A site that mixes aromatic and aliphatic side chains with charges of both signs poses a chemical problem: a binder must cover the nonpolar surface without burying charges unpaired. Protein MTH_857 from Methanothermobacter thermautotrophicus presented such a site to a nanobody (VHH). All structures, and all effects of substitutions on binding, were computed rather than measured.

Target sequence: MKYAPLSRDEGRTLVKIARMAIEEHLRGSKNLRLPDDLPDVFRQRRGVFVTLEKKGNLRGCIGYPEPVKPLIDALIEAAISAATGDPRFPPVKPEELDDIDVEVSVLTPPEPLEVESPADYPSLIRVGVDGLIVERGWARGLLLPQVATEWGWDAEEFLCNTCMKAGLPPDCFYDPETRVYRFQAQIFHEDG

Starting nanobody and first lead: DVQLVESGGGLVQAGGSLRLSCAASGFTSNSYVNYWGRQAPGKGREWVSGIDSDGGFTAYAKSVKGRFTISRDNAKNTLYLQMNNLKPEDTALYYCARDADEGGTRFYWGQGTQVTVSS

Here is the predicted structure of the unmutated complex.
Amino acid sequence: MKYAPLSRDEGRTLVKIARMAIEEHLRGSKNLRLPDDLPDVFRQRRGVFVTLEKKGNLRGCIGYPEPVKPLIDALIEAAISAATGDPRFPPVKPEELDDIDVEVSVLTPPEPLEVESPADYPSLIRVGVDGLIVERGWARGLLLPQVATEWGWDAEEFLCNTCMKAGLPPDCFYDPETRVYRFQAQIFHEDG
Amino acid sequence: DVQLVESGGGLVQAGGSLRLSCAASGFTSNSYVNYWGRQAPGKGREWVSGIDSDGGFTAYAKSVKGRFTISRDNAKNTLYLQMNNLKPEDTALYYCARDADEGGTRFYWGQGTQVTVSS
Repeated sequence: MKYAPLSRDEGRTLVKIARMAIEEHLRGSKNLRLPDDLPDVFRQRRGVFVTLEKKGNLRGCIGYPEPVKPLIDALIEAAISAATGDPRFPPVKPEELDDIDVEVSVLTPPEPLEVESPADYPSLIRVGVDGLIVERGWARGLLLPQVATEWGWDAEEFLCNTCMKAGLPPDCFYDPETRVYRFQAQIFHEDG
Repeated sequence: DVQLVESGGGLVQAGGSLRLSCAASGFTSNSYVNYWGRQAPGKGREWVSGIDSDGGFTAYAKSVKGRFTISRDNAKNTLYLQMNNLKPEDTALYYCARDADEGGTRFYWGQGTQVTVSS
């Protein structure tokens, strides 16, 4: 395996750092201090999403799915952006923080799916395990693994909805210019 | 705060029709995918339909395809579900949900509107 999974303790540490980054940013502080001896896995290049919920509802979700920078740096950026830079929501106010739950998703590198026929794509998709990326030209859509489970989708429905996420027809994977990728995520919730 | 409020549910005889609405307020972006879902008593959540941000693309669960039509009116920030040829198995609490543009792991949910189809 190219990337080692994170331990539960490592995941808890990421979630704590995400919360600290948000708190310090909202406080106007530039003094986020990290422990000197962070796990080596935090320096690996990994994709990450930070999800904020308030009273069971989405409050912000920003991610950097491409493994182009160290996990810890991507996490801090994503956490601050989920709180203050998600265009769907007003910036988080400091008084909201006690009502917000933090979730961190750490991604594996995307793997292109190779099929002989587009009708075979669903057979390569494991609902509850895989996340999906669909792209064609500059159109791109991504859905995390838990989305398919939460909606009770089968593999074809998951792929169709990922196409729609990209702004493409639900059958876009039949177009030979469309690329389909799968990835996995470890998901860490805040113990509150 | 953001809000999704469903309306248009009720009691209807099998073979009948209902039109559900979902009014959205408090959102700062209009670029989103919208869904209808339903939950019958004692059962898990079931996806019903989805529609993209401008209404150009739609998708349906197999159990409702051909009978239900999703639509949206972005000027009114309102999502619709036209339900025709209703069956007793369509009885459920129907709710709308809104997904994000990027990677959405959670949804904002309405409280739901009850649809009861009598035989």

Numbering is sequential along each chain and follows no antibody scheme.

## Candidate 1: position 100

A to E at position 100 altered a CDR3 residue resting against target R88. Predicted binding was essentially unchanged, and the starting design remained the current lead. Glutamate also lay against R88 but formed no salt bridge, which may explain why its charge brought no benefit.

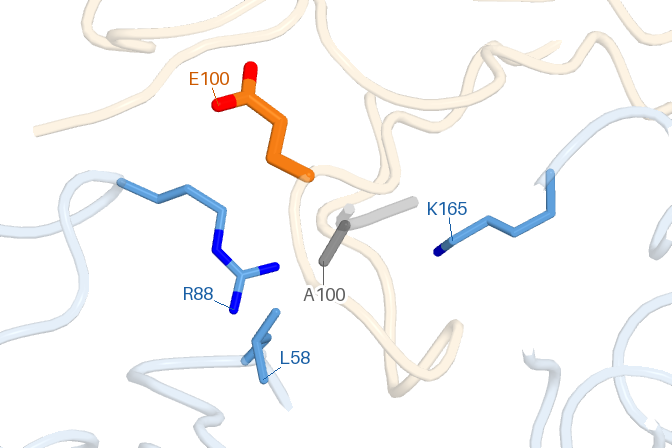
A to E at position 100 near target R88, with the old side chain gray, the new one orange and target residues blue. Here and below, any dashes link polar atoms that lie close in one sampled model; the text counts only contacts that most of the models share.

## Candidate 2: position 106

R to Y at position 106 removed a CDR3 arginine that touched target T51 and L58 and formed salt bridges with E53 and E103. The candidate scored about level and was set aside. Tyrosine lay against target P87 and R88 instead, perhaps offsetting the lost ion pairs.

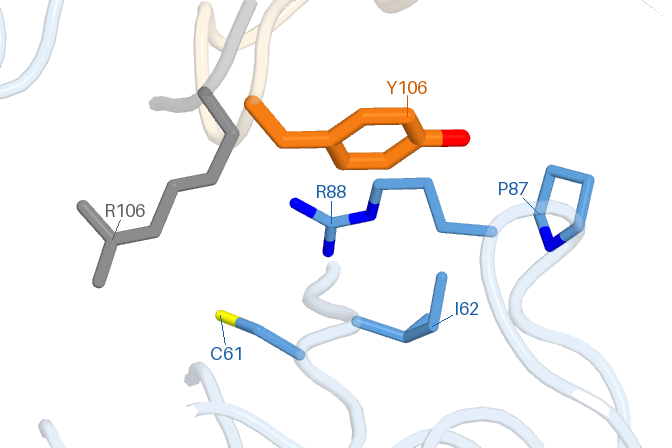
R to Y at position 106 near target P87 and R88, with the old binder superposed on the new pose.

## Candidate 3: position 57

In CDR2, F to Y at position 57 modified a ring covering target loop residues G167, L168, P169 and P170. Predicted binding was slightly stronger, and this became the current lead. Tyrosine kept the same partners, so contacts did not explain the small gain.

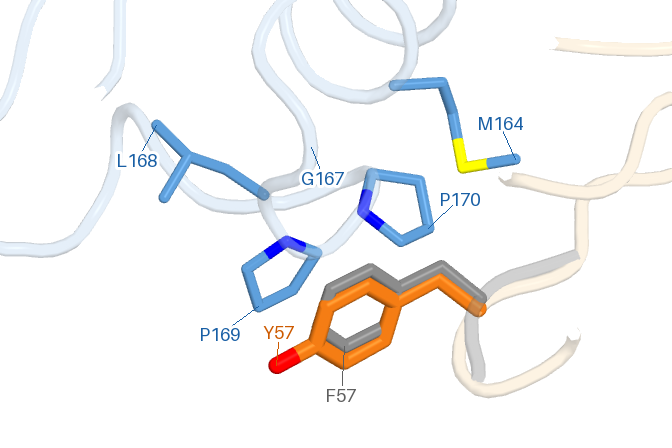
F to Y at position 57 beside target G167 to P170.

## Candidate 4: position 107

F to Y at position 107 added a hydroxyl to a CDR3 ring seated on target helix residues V147 and W151. The score hardly moved, and the current lead stood. Both contacts persisted, suggesting that the ring still fitted, while contacts elsewhere were gained and lost.

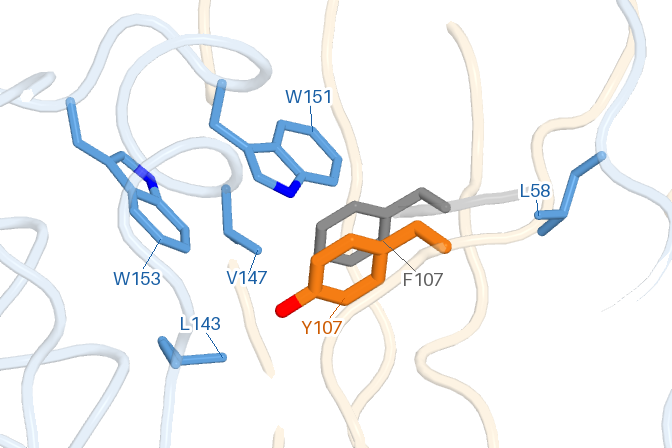
F to Y at position 107 beside target V147 and W151.

## Candidate 5: position 101

D to Q at position 101 neutralized a CDR3 residue that made a backbone hydrogen bond to target R88. The candidate was inferior by the score and was dropped. Glutamine leaned on R88, and its backbone bonded to target K165 instead. Losing a negative charge near these basic residues may have been costly.

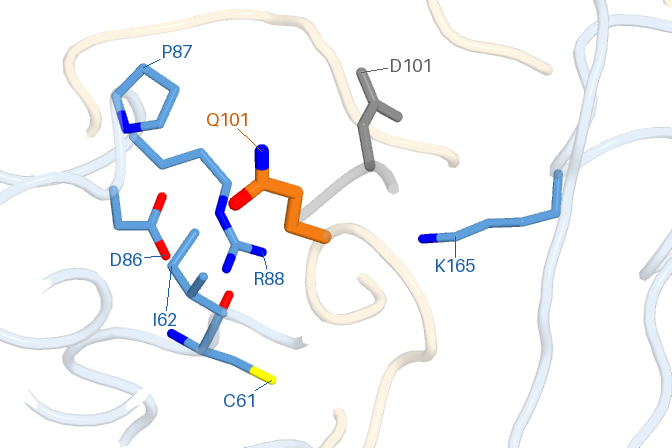
D to Q at position 101 near target R88 and K165.

## Candidate 6: position 99

D to Y at position 99 replaced the CDR3 aspartate that lay against target K165 in a salt bridge. Predicted binding was far weaker, so aspartate was retained. Tyrosine touched target L143 and K165, and the nanobody adopted a different pose. The ion pair probably anchored the loop, although the added bulk could also have displaced it.

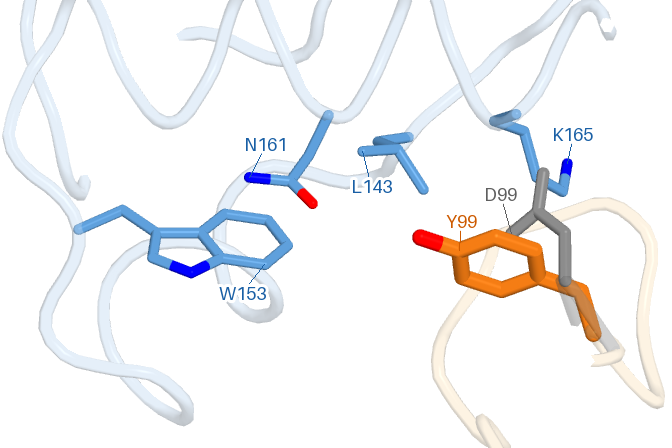
D to Y at position 99 near target L143 and K165, with the old binder superposed on the new pose.

## Candidate 7: position 103

G to F at position 103 placed a ring where CDR3 had only grazed target F49, L142 and K165. Stronger predicted binding made this the current lead. Phenylalanine settled against target F49, P65 and L142, plausibly burying a hydrophobic patch that glycine had left uncovered.

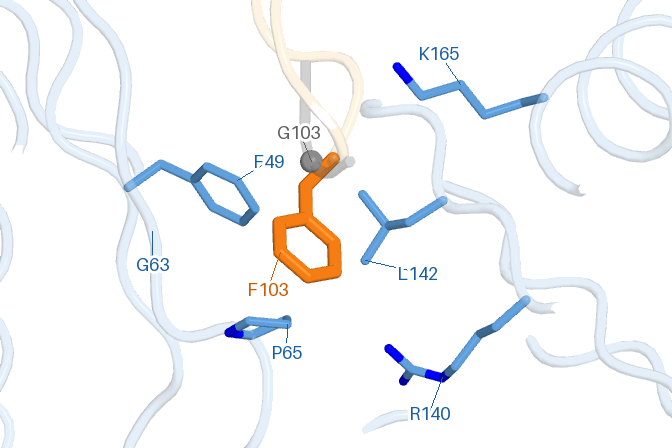
G to F at position 103 among target F49, P65 and L142.

## Candidate 8: position 105

T to P at position 105 changed a CDR3 residue contacting target F49, C61 and L144. Predicted binding stayed about the same, and proline was not adopted. It kept the C61 and L144 contacts, suggesting that another compact side chain could serve here.

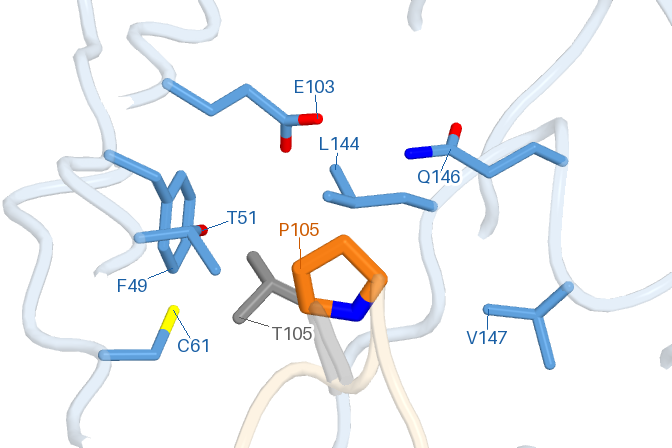
T to P at position 105 near target F49, C61 and L144.

## Candidate 9: position 107

F to Y at position 107 was repeated with binder F103 now present; the original ring still rested on target V147 and W151. This time predicted binding weakened, and phenylalanine stayed. Tyrosine touched and hydrogen-bonded to W151 but left V147, while binder T105 lost target F49 and C61. The new bond apparently did not repay the lost packing, and the effect seemed to depend on the surrounding loop.

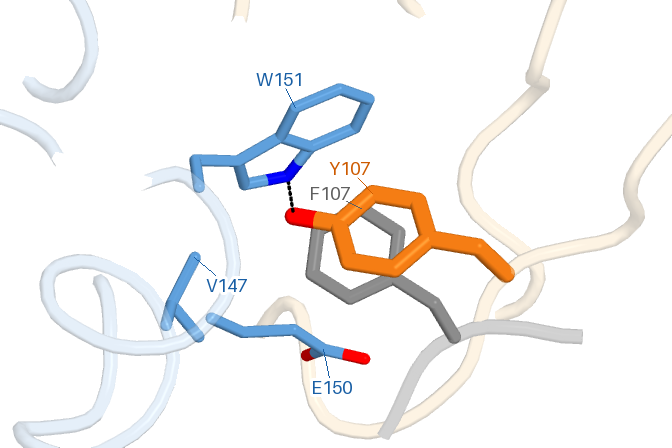
F to Y at position 107 near target V147, E150 and W151.

## Candidate 10: positions 58, 100 and 106

This candidate combined T to A at position 58, A to L at position 100 and R to Y at position 106. Threonine had skimmed target M164 and P170, alanine had made a backbone hydrogen bond to R88, and arginine had touched T51 and L58 while pairing with E53. The combination was inferior by the score and was discarded.

Binder A58 remained peripheral and L100 lay against target R88. Tyrosine contacted target T51, L58 and C61 and hydrogen-bonded to E103 and Q146. The lost salt bridge and backbone bond may have outweighed these gains, but no single substitution could be blamed.

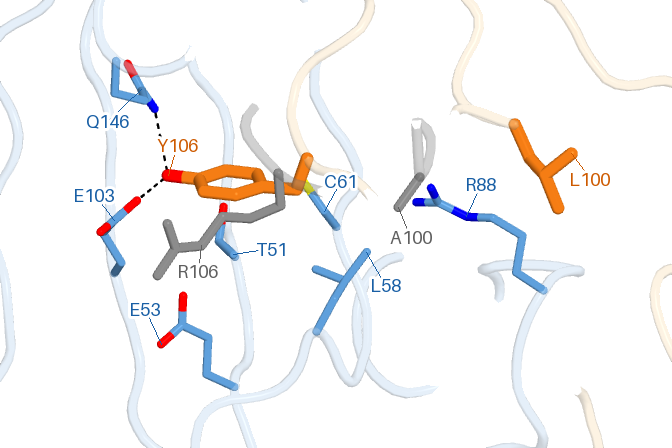
R to Y at position 106 and A to L at position 100 near target E53, R88, E103 and Q146.

## Candidate 11: positions 31, 34 and 56

S to D at position 31 and N to T at position 34, in CDR1, accompanied G to I at position 56, in CDR2. None of the original residues touched the target consistently. The candidate proved superior by the score and became the current lead. The replacements also lacked steady contacts, although binder E102 gained a backbone hydrogen bond to target K165. An indirect effect on loop shape was possible, with individual contributions unresolved.

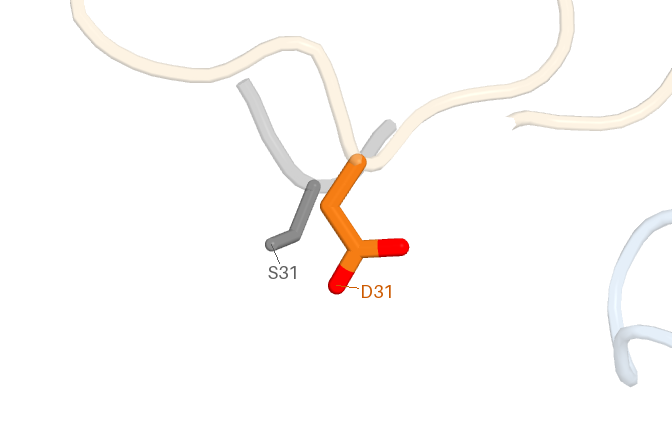
S to D at position 31, with no target residue near enough to draw.

## Candidate 12: position 33

V to I at position 33 enlarged a CDR1 side chain adjoining target M164. No appreciable change in predicted binding followed, and valine was kept. Isoleucine reached both M164 and K165, but the backbone bond from binder E102 to that lysine disappeared, as did the salt bridge from binder R45 to target E150. Gains and losses probably cancelled.

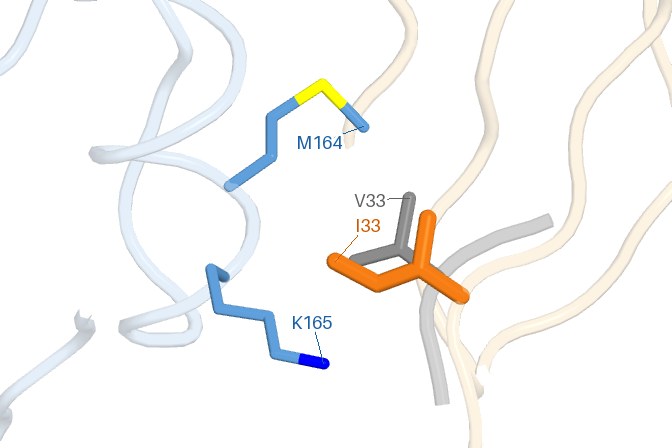
V to I at position 33 beside target M164 and K165.

## Candidate 13: positions 35, 107 and 108

Y to F at position 35, F to Y at position 107 and Y to L at position 108 were made together. The first residue had contacted target W151 and W153, the second V147 and W151, and the third, marginally, L58 and F89. Predicted binding was weaker, leaving the current lead in place.

Binder F35 and Y107 kept those partners, F35 added target N161, and L108 settled on target F89. However, binder W47 lost its backbone hydrogen bond with target W151 and its contact with N161, a possible cost of the combination.

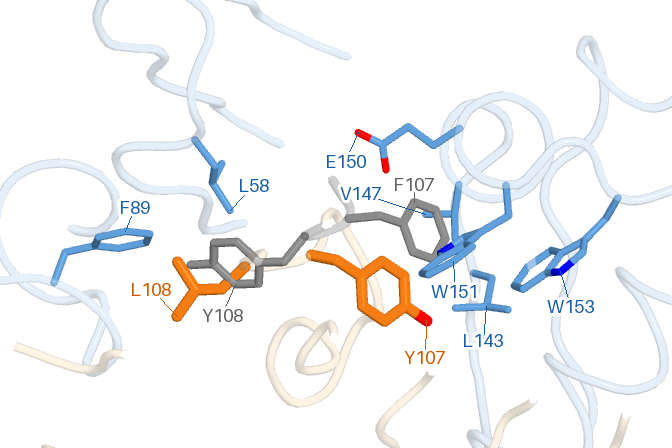
F to Y at position 107 and Y to L at position 108 near target F89, V147 and W151.

## Candidate 14: positions 57, 58 and 106

Y to W at position 57 joined T to A at position 58 and R to Y at position 106. Tyrosine had covered target G167 to P170, threonine had brushed M164 and P170, and arginine had touched T51 and paired with E53 and E103. By the score the result was inferior, and it was not kept.

Tryptophan stayed on the target loop, hydrogen-bonding to the G167 backbone, and alanine remained marginal. Binder Y106 moved to target N57 and L58. The lost salt bridges, or the loss of the backbone bond from binder W47, may have contributed.

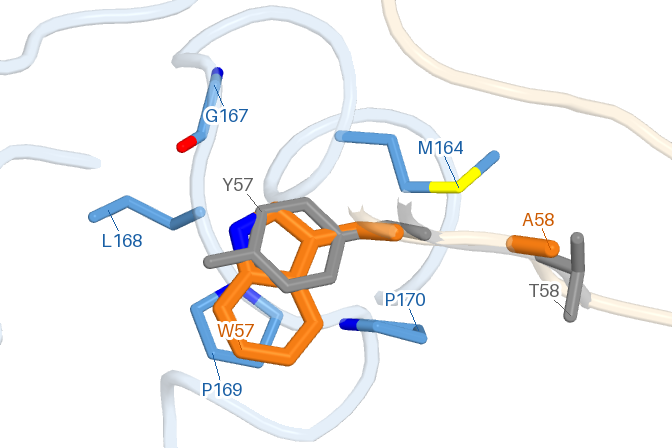
Y to W at position 57 and T to A at position 58 near target M164 and G167 to P170.

## Candidate 15: positions 102, 105 and 106

CDR3 received E to W at position 102, T to L at position 105 and R to S at position 106. Glutamate had bonded through its backbone to target K165, threonine had touched C61 and L144, and arginine had engaged T51, E53 and E103. Weaker predicted binding left the current lead unchanged.

Tryptophan preserved the backbone bond and leucine added target T51, but serine touched only L58, and binder F103 lost target P65. Lost charge pairing or crowding within the loop could have been responsible.

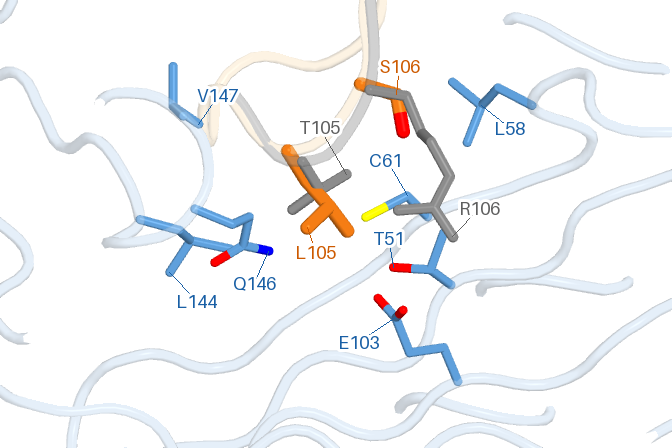
T to L at position 105 and R to S at position 106 near target T51, L58, C61 and L144.

## Final design and site preferences

Candidate 11 was the best design overall: DVQLVESGGGLVQAGGSLRLSCAASGFTSNDYVTYWGRQAPGKGREWVSGIDSDGIYTAYAKSVKGRFTISRDNAKNTLYLQMNNLKPEDTALYYCARDADEFGTRFYWGQGTQVTVSS

It carried D31, T34, I56, Y57 and F103 and was far superior to the start by the score. Its interface was predicted with moderate confidence.

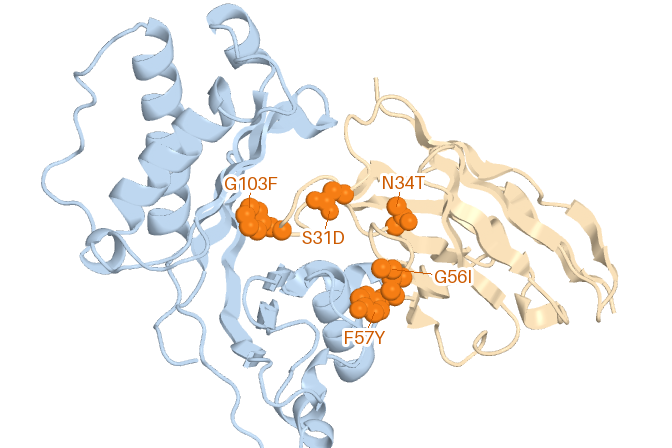
The final complex, with the target pale blue, the binder pale orange and side chains differing from the start as orange spheres.

The predictions favored aromatic cover of the target's nonpolar patches: binder Y35, W47, F107 and W109 around target W151, phenylalanine at 103 against target F49, P65 and L142, and tyrosine at 57, narrowly over phenylalanine, on the target loop from G167 to P170. They also favored aspartates at 99 and 101 near target K165, and binder D31, T34 and I56 as a group. Arginine at 106 complemented target E53 and E103; tyrosine alone was tolerated there, but every combination that removed the arginine fared worse. The single substitutions at 33, 100 and 105 made little difference. The predictions argued against glutamine at 101, against tyrosine at 107 once F103 was present, and most strongly against exchanging the salt-bridging aspartate at 99 for tyrosine.